Minibinder design against a bacterial surface-adhesin protein E-like domain-containing protein

Target, surface-adhesin protein E-like domain-containing protein: MKIKNVRSIICLVLFFLFANQAWAADWIFYTSSNIGKEYYDKTSIKKVDKNIVSVWIKIILNEDAKTNNFLSLRSIGKAPRHPDMLNHQLMLIEIDCVNDKVKSSHMTINDAKGVVVAPEPKSFIGKWNAIPFDSNADKLKNIVCSAGKSLKTIKK

Starting binder: QSIEDKVEEAAKKAKTTKDLYEAFFKLSAILLSKEKDDEKRKEIGAEITFYAFFYAFLDGKKEE

Predicted complex (target, then binder):
Amino acid sequence: MKIKNVRSIICLVLFFLFANQAWAADWIFYTSSNIGKEYYDKTSIKKVDKNIVSVWIKIILNEDAKTNNFLSLRSIGKAPRHPDMLNHQLMLIEIDCVNDKVKSSHMTINDAKGVVVAPEPKSFIGKWNAIPFDSNADKLKNIVCSAGKSLKTIKK
Amino acid sequence: QSIEDKVEEAAKKAKTTKDLYEAFFKLSAILLSKEKDDEKRKEIGAEITFYAFFYAFLDGKKEE
């Protein structure tokens, strides 16, 4: 009983510490593309394996991308009432800095207030893809792979 | 052949973002015509839709 009380206190302290790890995003513009303006969250850059860095990106969708995303979501019964409710796409991007490959492990489509309109399905499995030479993904790689060299790998 | 492999093949053939979405709509229609289970149909449609979002990011090419 005394030991249980001490363990409960330790768990509460650890919970409080983890709850305070929520950081405000720092969105840095890095490119424009045919789907919108692309930003990476500087505070989210993490080394998740020896050669693999992760980063959250935001793509503020242009009108063509809103229309395409809306039609795709409507075809599966998940579209909002209006395409203008689709504001941006959030993606957790993983980059293999040695083999020049990229995948997305999480993705959501969000409204202007950041409320999720559509999340990826649970069966969504990101596949490693070669980063095209001189692509927008290549620009992201150069940014996050250089920033990741000074980070320690996050292990559990 | 997995859905992910079929999506990758369709993405490689697309020359523009518009072609990419058209190819994924066609792929979705084909796969859904062969699947009768409601839960599997929902999952297939959602997977293809979100793969389309990923490949539109990956290609990043400008349309004229």
């Amino acid at each position: 009983m005394k030991i249980k009380n001490v363990r409960s206190i330790i768990c509460l302290v650890l919970f409080f510490l983890f709850a305070n790890q929520a950081w405000a995003a720092d969105w840095i513009f890095y490119t424009s593309s045919n789907i919108g303006k692309e930003y990476y969250d500087k505070t989210s850059i993490k080394k998740v394996d020896k050669n693999i860095v992760s980063v959250w990106i935001k793509i503020i969708l242009n009108e063509d991308a809103k229309t395409n995303n809306f039609l795709s979501l409507r075809s599966i019964g998940k579209a909002p009432r209006h395409p203008d409710m689709l504001n941006h796409q959030l993606m957790l991007i993983e980059i293999d800095c040695v083999n020049d490959k990229v995948k997305s492990s999480h993705m959501t489509i969000n409204d202007a207030k950041g409320v999720v309109v559509a999340p990826e399905p649970k069966s969504f499995i990101g596949k490693w893809n070669a980063i095209p030479f001189d692509s927008n993904a290549d620009k992201l790689k150069n940014i996050v792979c250089s920033a990741g060299k000074s980070l320690k790998t996050i292990k559990k | 052949q997995s859905i992910e492999d079929k999506v990758e093949e369709a993405a490689k053939k697309a020359k523009t973002t518009k072609d990419l979405y058209e190819a994924f709509f066609k792929l979705s229609a084909i796969l859904l015509s062969k699947e009768k289970d409601d839960e599997k149909r929902k999952e297939i449609g959602a997977e293809i839709t979100f793969y389309a979002f990923f490949y539109a990011f990956l290609d990043g090419k400008k349309e004229e």

Every structure and every effect on binding described here comes from computation, not from experiment.

Trial 1. T49Q ranks lower than the starting design. Thr49, in the binder's third helix, rests against target Ser72 and Ile76. Glutamine exchanges that packing for hydrogen bonds to target Asn69 and Ser72, while binder Glu43 loses its hold on target Ser123. The new bonds apparently do not make up for the fit of the compact threonine, and the starting design remains the current lead.

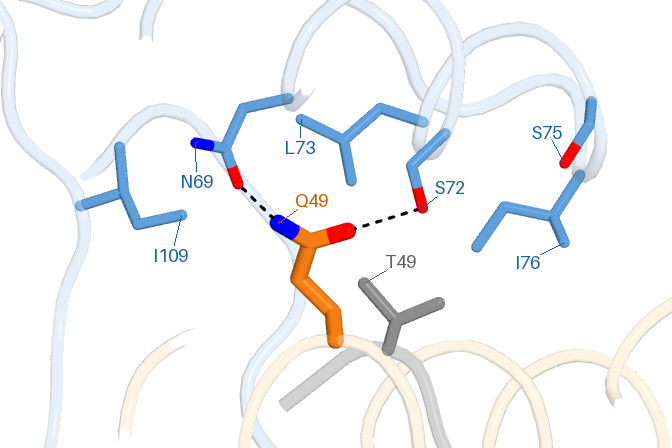
T49Q beside target Asn69, Ser72 and Ile76, with the old side chain gray, the new one orange and target residues blue. Only one of the repeated predictions is pictured each time, with dashes for its possible hydrogen bonds; the text goes by what most predictions agree on, which may be fewer bonds.

Trial 2. With E8I, predicted affinity falls. Glu8, in the binder's first helix, forms a salt bridge with target Lys127. Isoleucine cannot pair with that charge and finds no lasting contact of its own, which probably accounts for the drop.

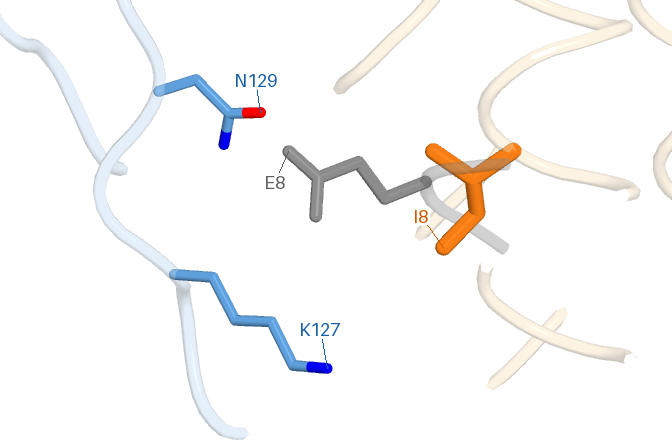
E8I with target Lys127 and Asn129.

Trial 3. F57W/E63K is expected to enhance affinity and becomes the current lead. Binder Phe57, in the third helix, lies on target Ile57, Ile59, Met91 and Ile93. Tryptophan keeps these hydrophobic strand contacts and extends to target Ile35, Val102, Asn136 and Ala137. Its ring NH can donate a hydrogen bond, as phenylalanine cannot, and it bonds to target Glu38, while its backbone bonds to target Asn136. Binder Glu63 only grazes target Asn34, and Lys63 has no regular partner. The contacts point to tryptophan, although the replacements are not tested separately.

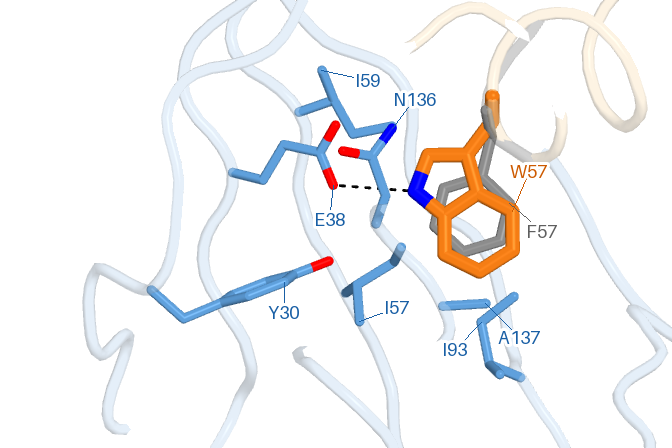
F57W among target Glu38, Ile57, Ile59, Ile93, Asn136 and Ala137.

Trial 4. L58A/G60H is predicted to be damaging and is dropped. Near the end of the binder's third helix, Leu58 lies against target Asn129 and Pro132, whereas the shorter alanine only brushes target Pro132 and Ser135. Histidine gives up the backbone hydrogen bond from binder Gly60 to target Asn34 for marginal contact with target Asp134 and Ser135. Either loss could be responsible.

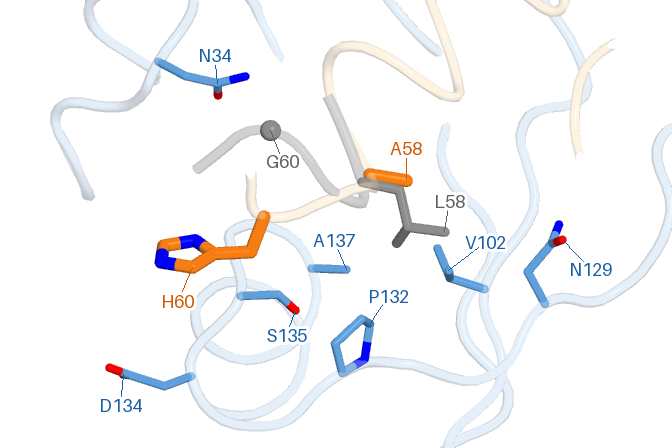
L58A/G60H near target Asn34, Asn129, Pro132, Asp134 and Ser135.

Trial 5. Y55S lowers predicted affinity. Binder Tyr55, also in the third helix, both leans on target Asn129 and hydrogen-bonds to it. Serine retains a hydroxyl but seems too short to use it there, and binder Phe54 loses contact with the same asparagine. Tyrosine stays.

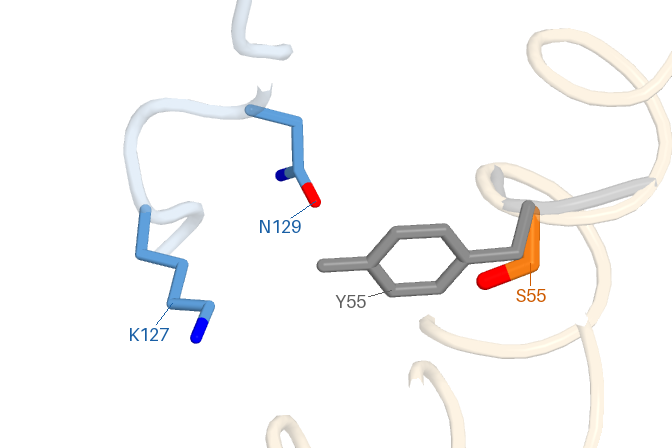
Y55S with target Lys127 and Asn129.

Trial 6. W57M ranks below the current lead. Methionine still touches target Ile57, Ile59 and Met91, but loses the rest of tryptophan's packing and the hydrogen bonds to target Glu38 and Asn136. Hydrophobicity alone appears insufficient in this pocket, where a broad ring with a donor covers more surface and satisfies an acid.

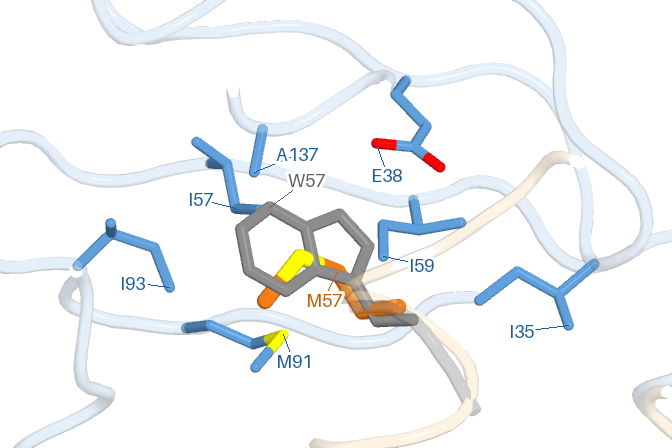
W57M among target Ile35, Glu38, Ile57, Ile59, Met91 and Ile93.

Trial 7. L32R is predicted to be advantageous, and the current lead takes it up. Leu32, in the binder's second helix, has no stable contact with the target. The longer arginine reaches the backbone of target Ser75 and forms a hydrogen bond. Nearby, binder Phe25 gains contact with Ser75 and binder Thr49 with target Leu73. Better engagement of this target helix plausibly outweighs the contacts that binder Glu4 and Glu47 lose elsewhere.

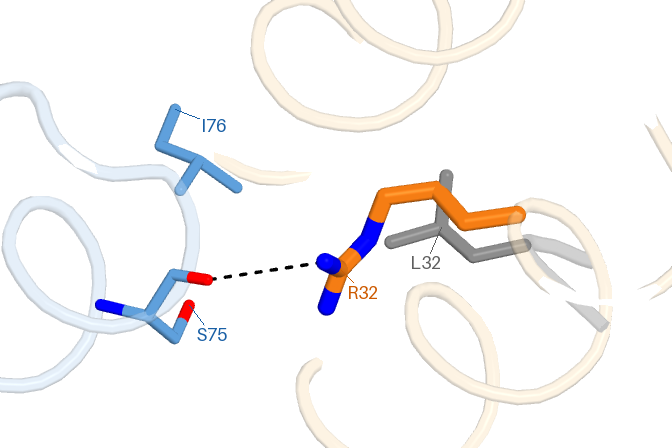
L32R beside target Ser75 and Ile76.

Trial 8. F53L/K61A leaves predicted affinity about the same and is not adopted. Phe53, midway along the binder's third helix, spans target Asn69, Leu73, Met107 and Ile109. Leucine keeps only Ile109 of these and adds target Gln89. Binder Lys61 has no steady partner, and alanine just skims target Asp134 and Ser135. New contacts, including a hydrogen bond from binder Thr49 to target Ser72, may offset the lost packing.

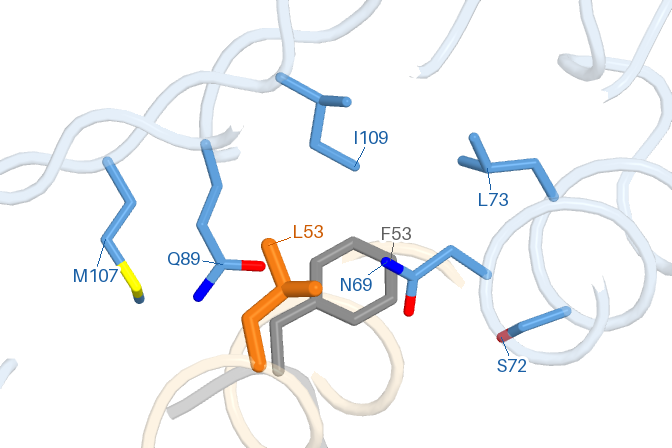
F53L among target Asn69, Leu73, Gln89, Met107 and Ile109.

Trial 9. F50I is expected to reduce affinity. In the binder's third helix, Phe50 covers target Met107, the stretch from Ala118 to Pro121, and Phe124. Isoleucine retains only Met107, Pro121 and Phe124, and binder Glu43 and Glu47 come away from target Ser123. A flat aromatic ring probably suits this proline-containing loop better than a smaller, branched side chain, and Phe50 is kept.

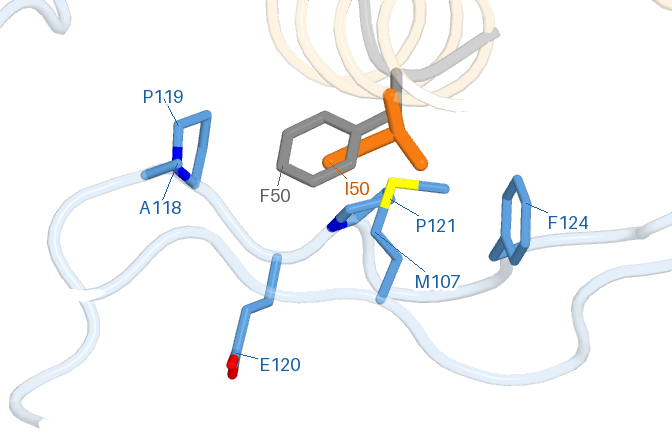
F50I against target Met107, Ala118, Pro119, Glu120, Pro121 and Phe124.

Trial 10. Predicted affinity falls with E8S/T49Y. Serine at binder position 8 gives up the salt bridge to target Lys127 and scarcely reaches target Asn129. Tyrosine at 49 keeps target Ser72 and Leu73 but loses Ile76. It also packs and hydrogen-bonds with target Asn69, as binder Tyr21 loses its own bond to that residue. Both positions fare poorly when changed alone in trials 1 and 2, so both may contribute.

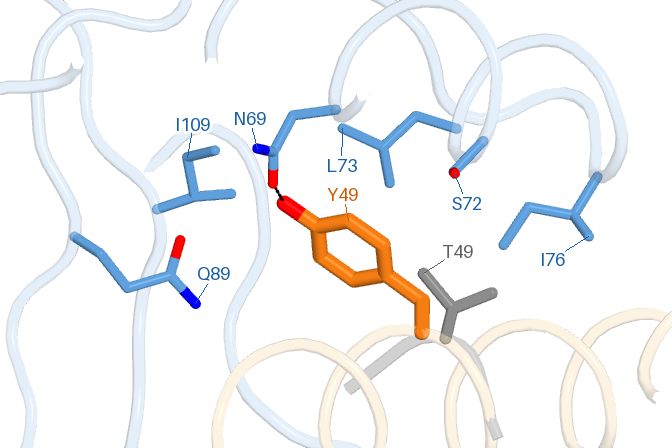
T49Y near target Asn69, Ser72, Leu73 and Ile76.

Trial 11. R32Y/E47I ranks lower than the current lead. Tyrosine loses the hydrogen bond from binder Arg32 to the backbone of target Ser75 and makes no lasting contact instead. At position 47 in the binder's third helix, glutamate lies against target Ser123, while isoleucine shifts to target Pro121. Undoing the gain of trial 7 is a likely cause, though Ile47 may share in it.

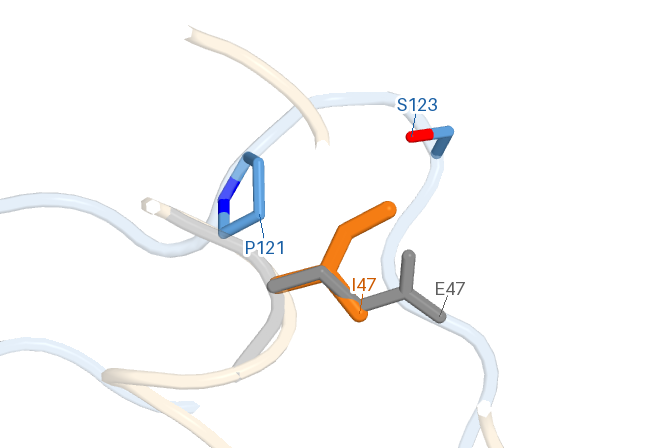
E47I with target Pro121 and Ser123.

Trial 12. K18Q is predicted to be tolerated, with essentially no change. Lys18, in the binder's second helix, makes no consistent contact, and glutamine adds a hydrogen bond to target Asn68. Such a bond may do little more than replace bonds to water. The current lead keeps lysine.

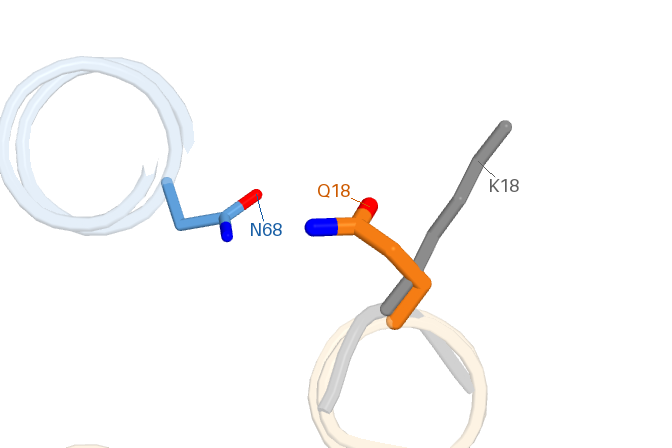
K18Q beside target Asn68.

Trial 13. F50W/F54H ranks about level with the current lead and is not carried forward. Tryptophan preserves the packing of binder Phe50, adds target Leu73 and hydrogen-bonds to the backbone of target Met107. One helical turn along, binder Phe54 contacts target Met91, Lys103, Ser104 and Asn129. Histidine keeps the packing on Ser104 and hydrogen-bonds to Ser104 and Asn129, but leaves Met91 and Lys103. The replacements may each be neutral, or their effects may cancel.

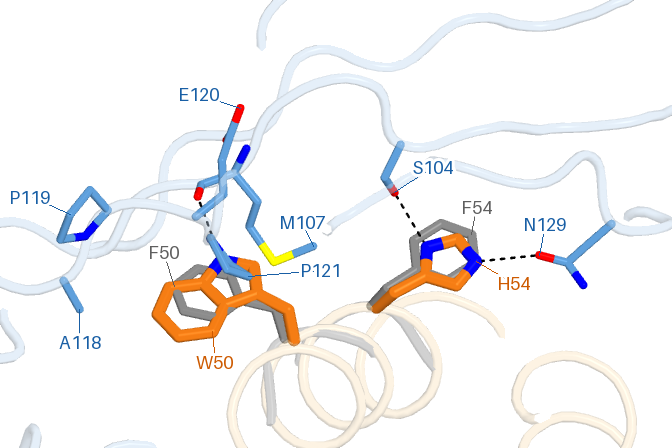
F50W/F54H with target Ser104, Met107, Pro119, Pro121 and Asn129.

Trial 14. D38E/T49L is predicted to be damaging. Neither acid at binder position 38 engages the target, and Leu49 touches the same target residues as threonine: Ser72, Leu73 and Ile76. These direct contacts do not explain the result. Binder Phe25 does lose target Ser75, and binder Phe53 loses target Leu73, so the larger leucine may disturb its neighbors.

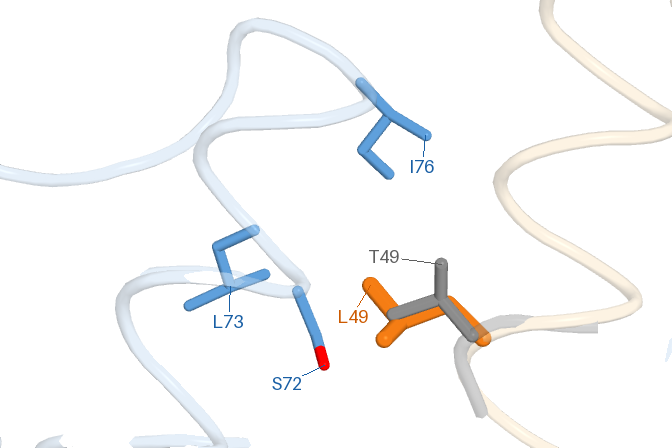
T49L against target Ser72, Leu73 and Ile76.

Trial 15. With F25M/A46L, predicted affinity rises, and this design becomes the current lead. In the binder's second helix, Phe25 rests only on target Ser75, while flexible methionine also reaches target Leu71 and Ser72. In the third helix, Ala46 touches only target Pro121, while leucine adds target Ile76 and Pro119, bridging the target's helix and loop. Binder Arg32 now lies against Ile76, and binder Glu43 moves from target Ser123 to Pro121 and Lys122. Fuller nonpolar packing is a plausible cause, but the credit cannot be divided between the replacements.

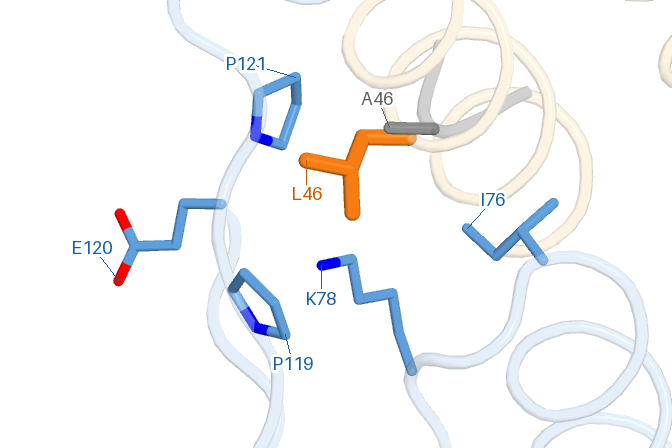
A46L among target Ile76, Lys78, Pro119, Glu120 and Pro121.

Trial 16. E47M/T49L ranks far lower than the current lead. Binder Met47, like the glutamate, is only in marginal contact with the target loop around Pro121 and Ser123. Binder Leu49 keeps threonine's partners, target Ser72 and Leu73. Nearby, binder Met25 loses target Leu71 and binder Leu46 loses target Pro119. That again suggests crowding at position 49, but the contacts do not account for so large a drop.

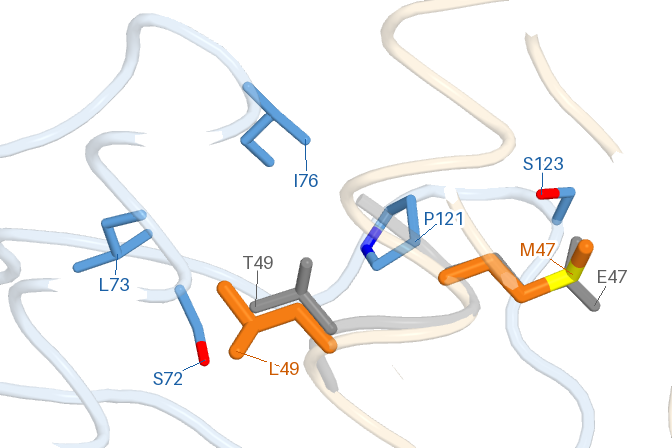
E47M/T49L near target Ser72, Leu73, Ile76, Pro121 and Ser123.

Trial 17. S2D/F53L is expected to reduce affinity. Position 2, at the binder's N-terminus, has no regular target contact as serine or aspartate. Binder Leu53 holds target Met107 and Ile109 and adds Gln89, but loses Asn69 and Leu73 on the target helix. That loss may matter here, yet F53L is part of a neutral pair in trial 8, so its cost could depend on context, or Asp2 could contribute.

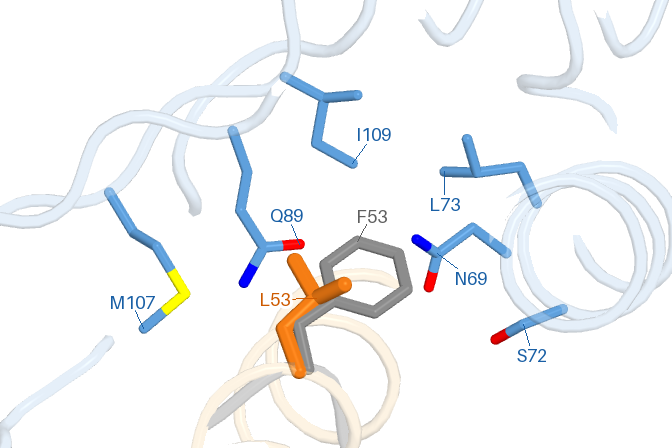
F53L with target Asn69, Leu73, Gln89, Met107 and Ile109.

Trial 18. Predicted affinity falls sharply with E47M/F53L, and the current lead stands. Binder Met47 gains packing on target Pro121 and Ile125, while Leu53 again loses target Asn69 and Leu73. More distant contacts also go: binder Asp5 with target Lys127, binder Thr17 with target Asn34, and binder Tyr21 with target Asn68. Thr17 instead meets target Asn129 and Ala130, which suggests that the binder has shifted. E47M occurs in both steep declines, but is never tested alone.

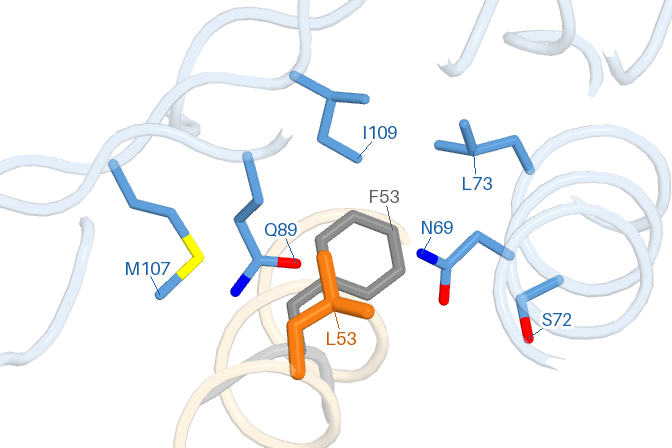
F53L near target Asn69, Leu73, Met107 and Ile109.

The best design overall comes from trial 15 and carries F25M/L32R/A46L/F57W/E63K. It ranks far higher than the starting design, and its interface is predicted with confidence.

Final binder: QSIEDKVEEAAKKAKTTKDLYEAFMKLSAILRSKEKDDEKRKEIGLEITFYAFFYAWLDGKKKE

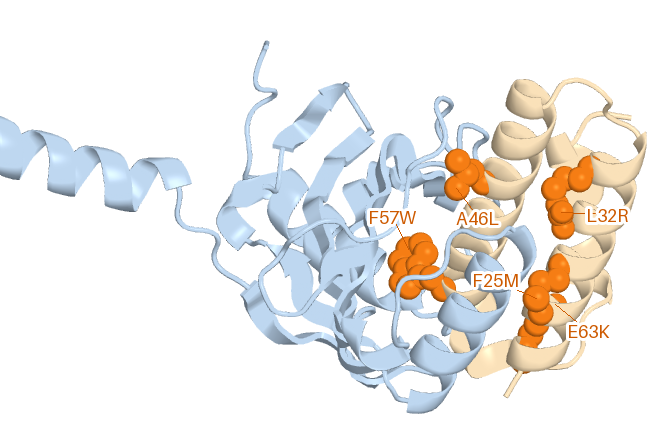
The final complex, with the target pale blue, the binder pale orange and the side chains that differ from the start as orange spheres.

The predictions favor a binder whose third helix presents large aromatic side chains to the target's strands and adjoining loops. Binder position 57 is best served by tryptophan, which covers the pocket around target Ile57, Ile59, Met91 and Ile93 and hydrogen-bonds to target Glu38. Position 50 favors a broad ring against target Met107 and Pro119 to Pro121, and position 55 a tyrosine that reaches target Asn129. Binder Phe53, Phe54 and Leu58 complete this surface, though their individual contributions are not isolated.

Along the target helix from Asn68 to Ile76, the predictions favor a compact threonine at binder position 49, a long arginine at 32, and methionine at 25 together with leucine at 46. At the edge, acidic side chains on the binder's first helix suit target Lys127: Asp5 forms the salt bridge in the final model, and removing Glu8 lowers predicted affinity earlier on.

The changes to avoid, as modelled, are smaller nonaromatic side chains at binder positions 50, 55 and 57, and larger side chains at 49. Hydrophobic replacements of binder Glu47 are also suspect, although they are seen only in pairs. An added hydrogen bond does not by itself raise predicted affinity, and is most promising when the surrounding packing is preserved or extended.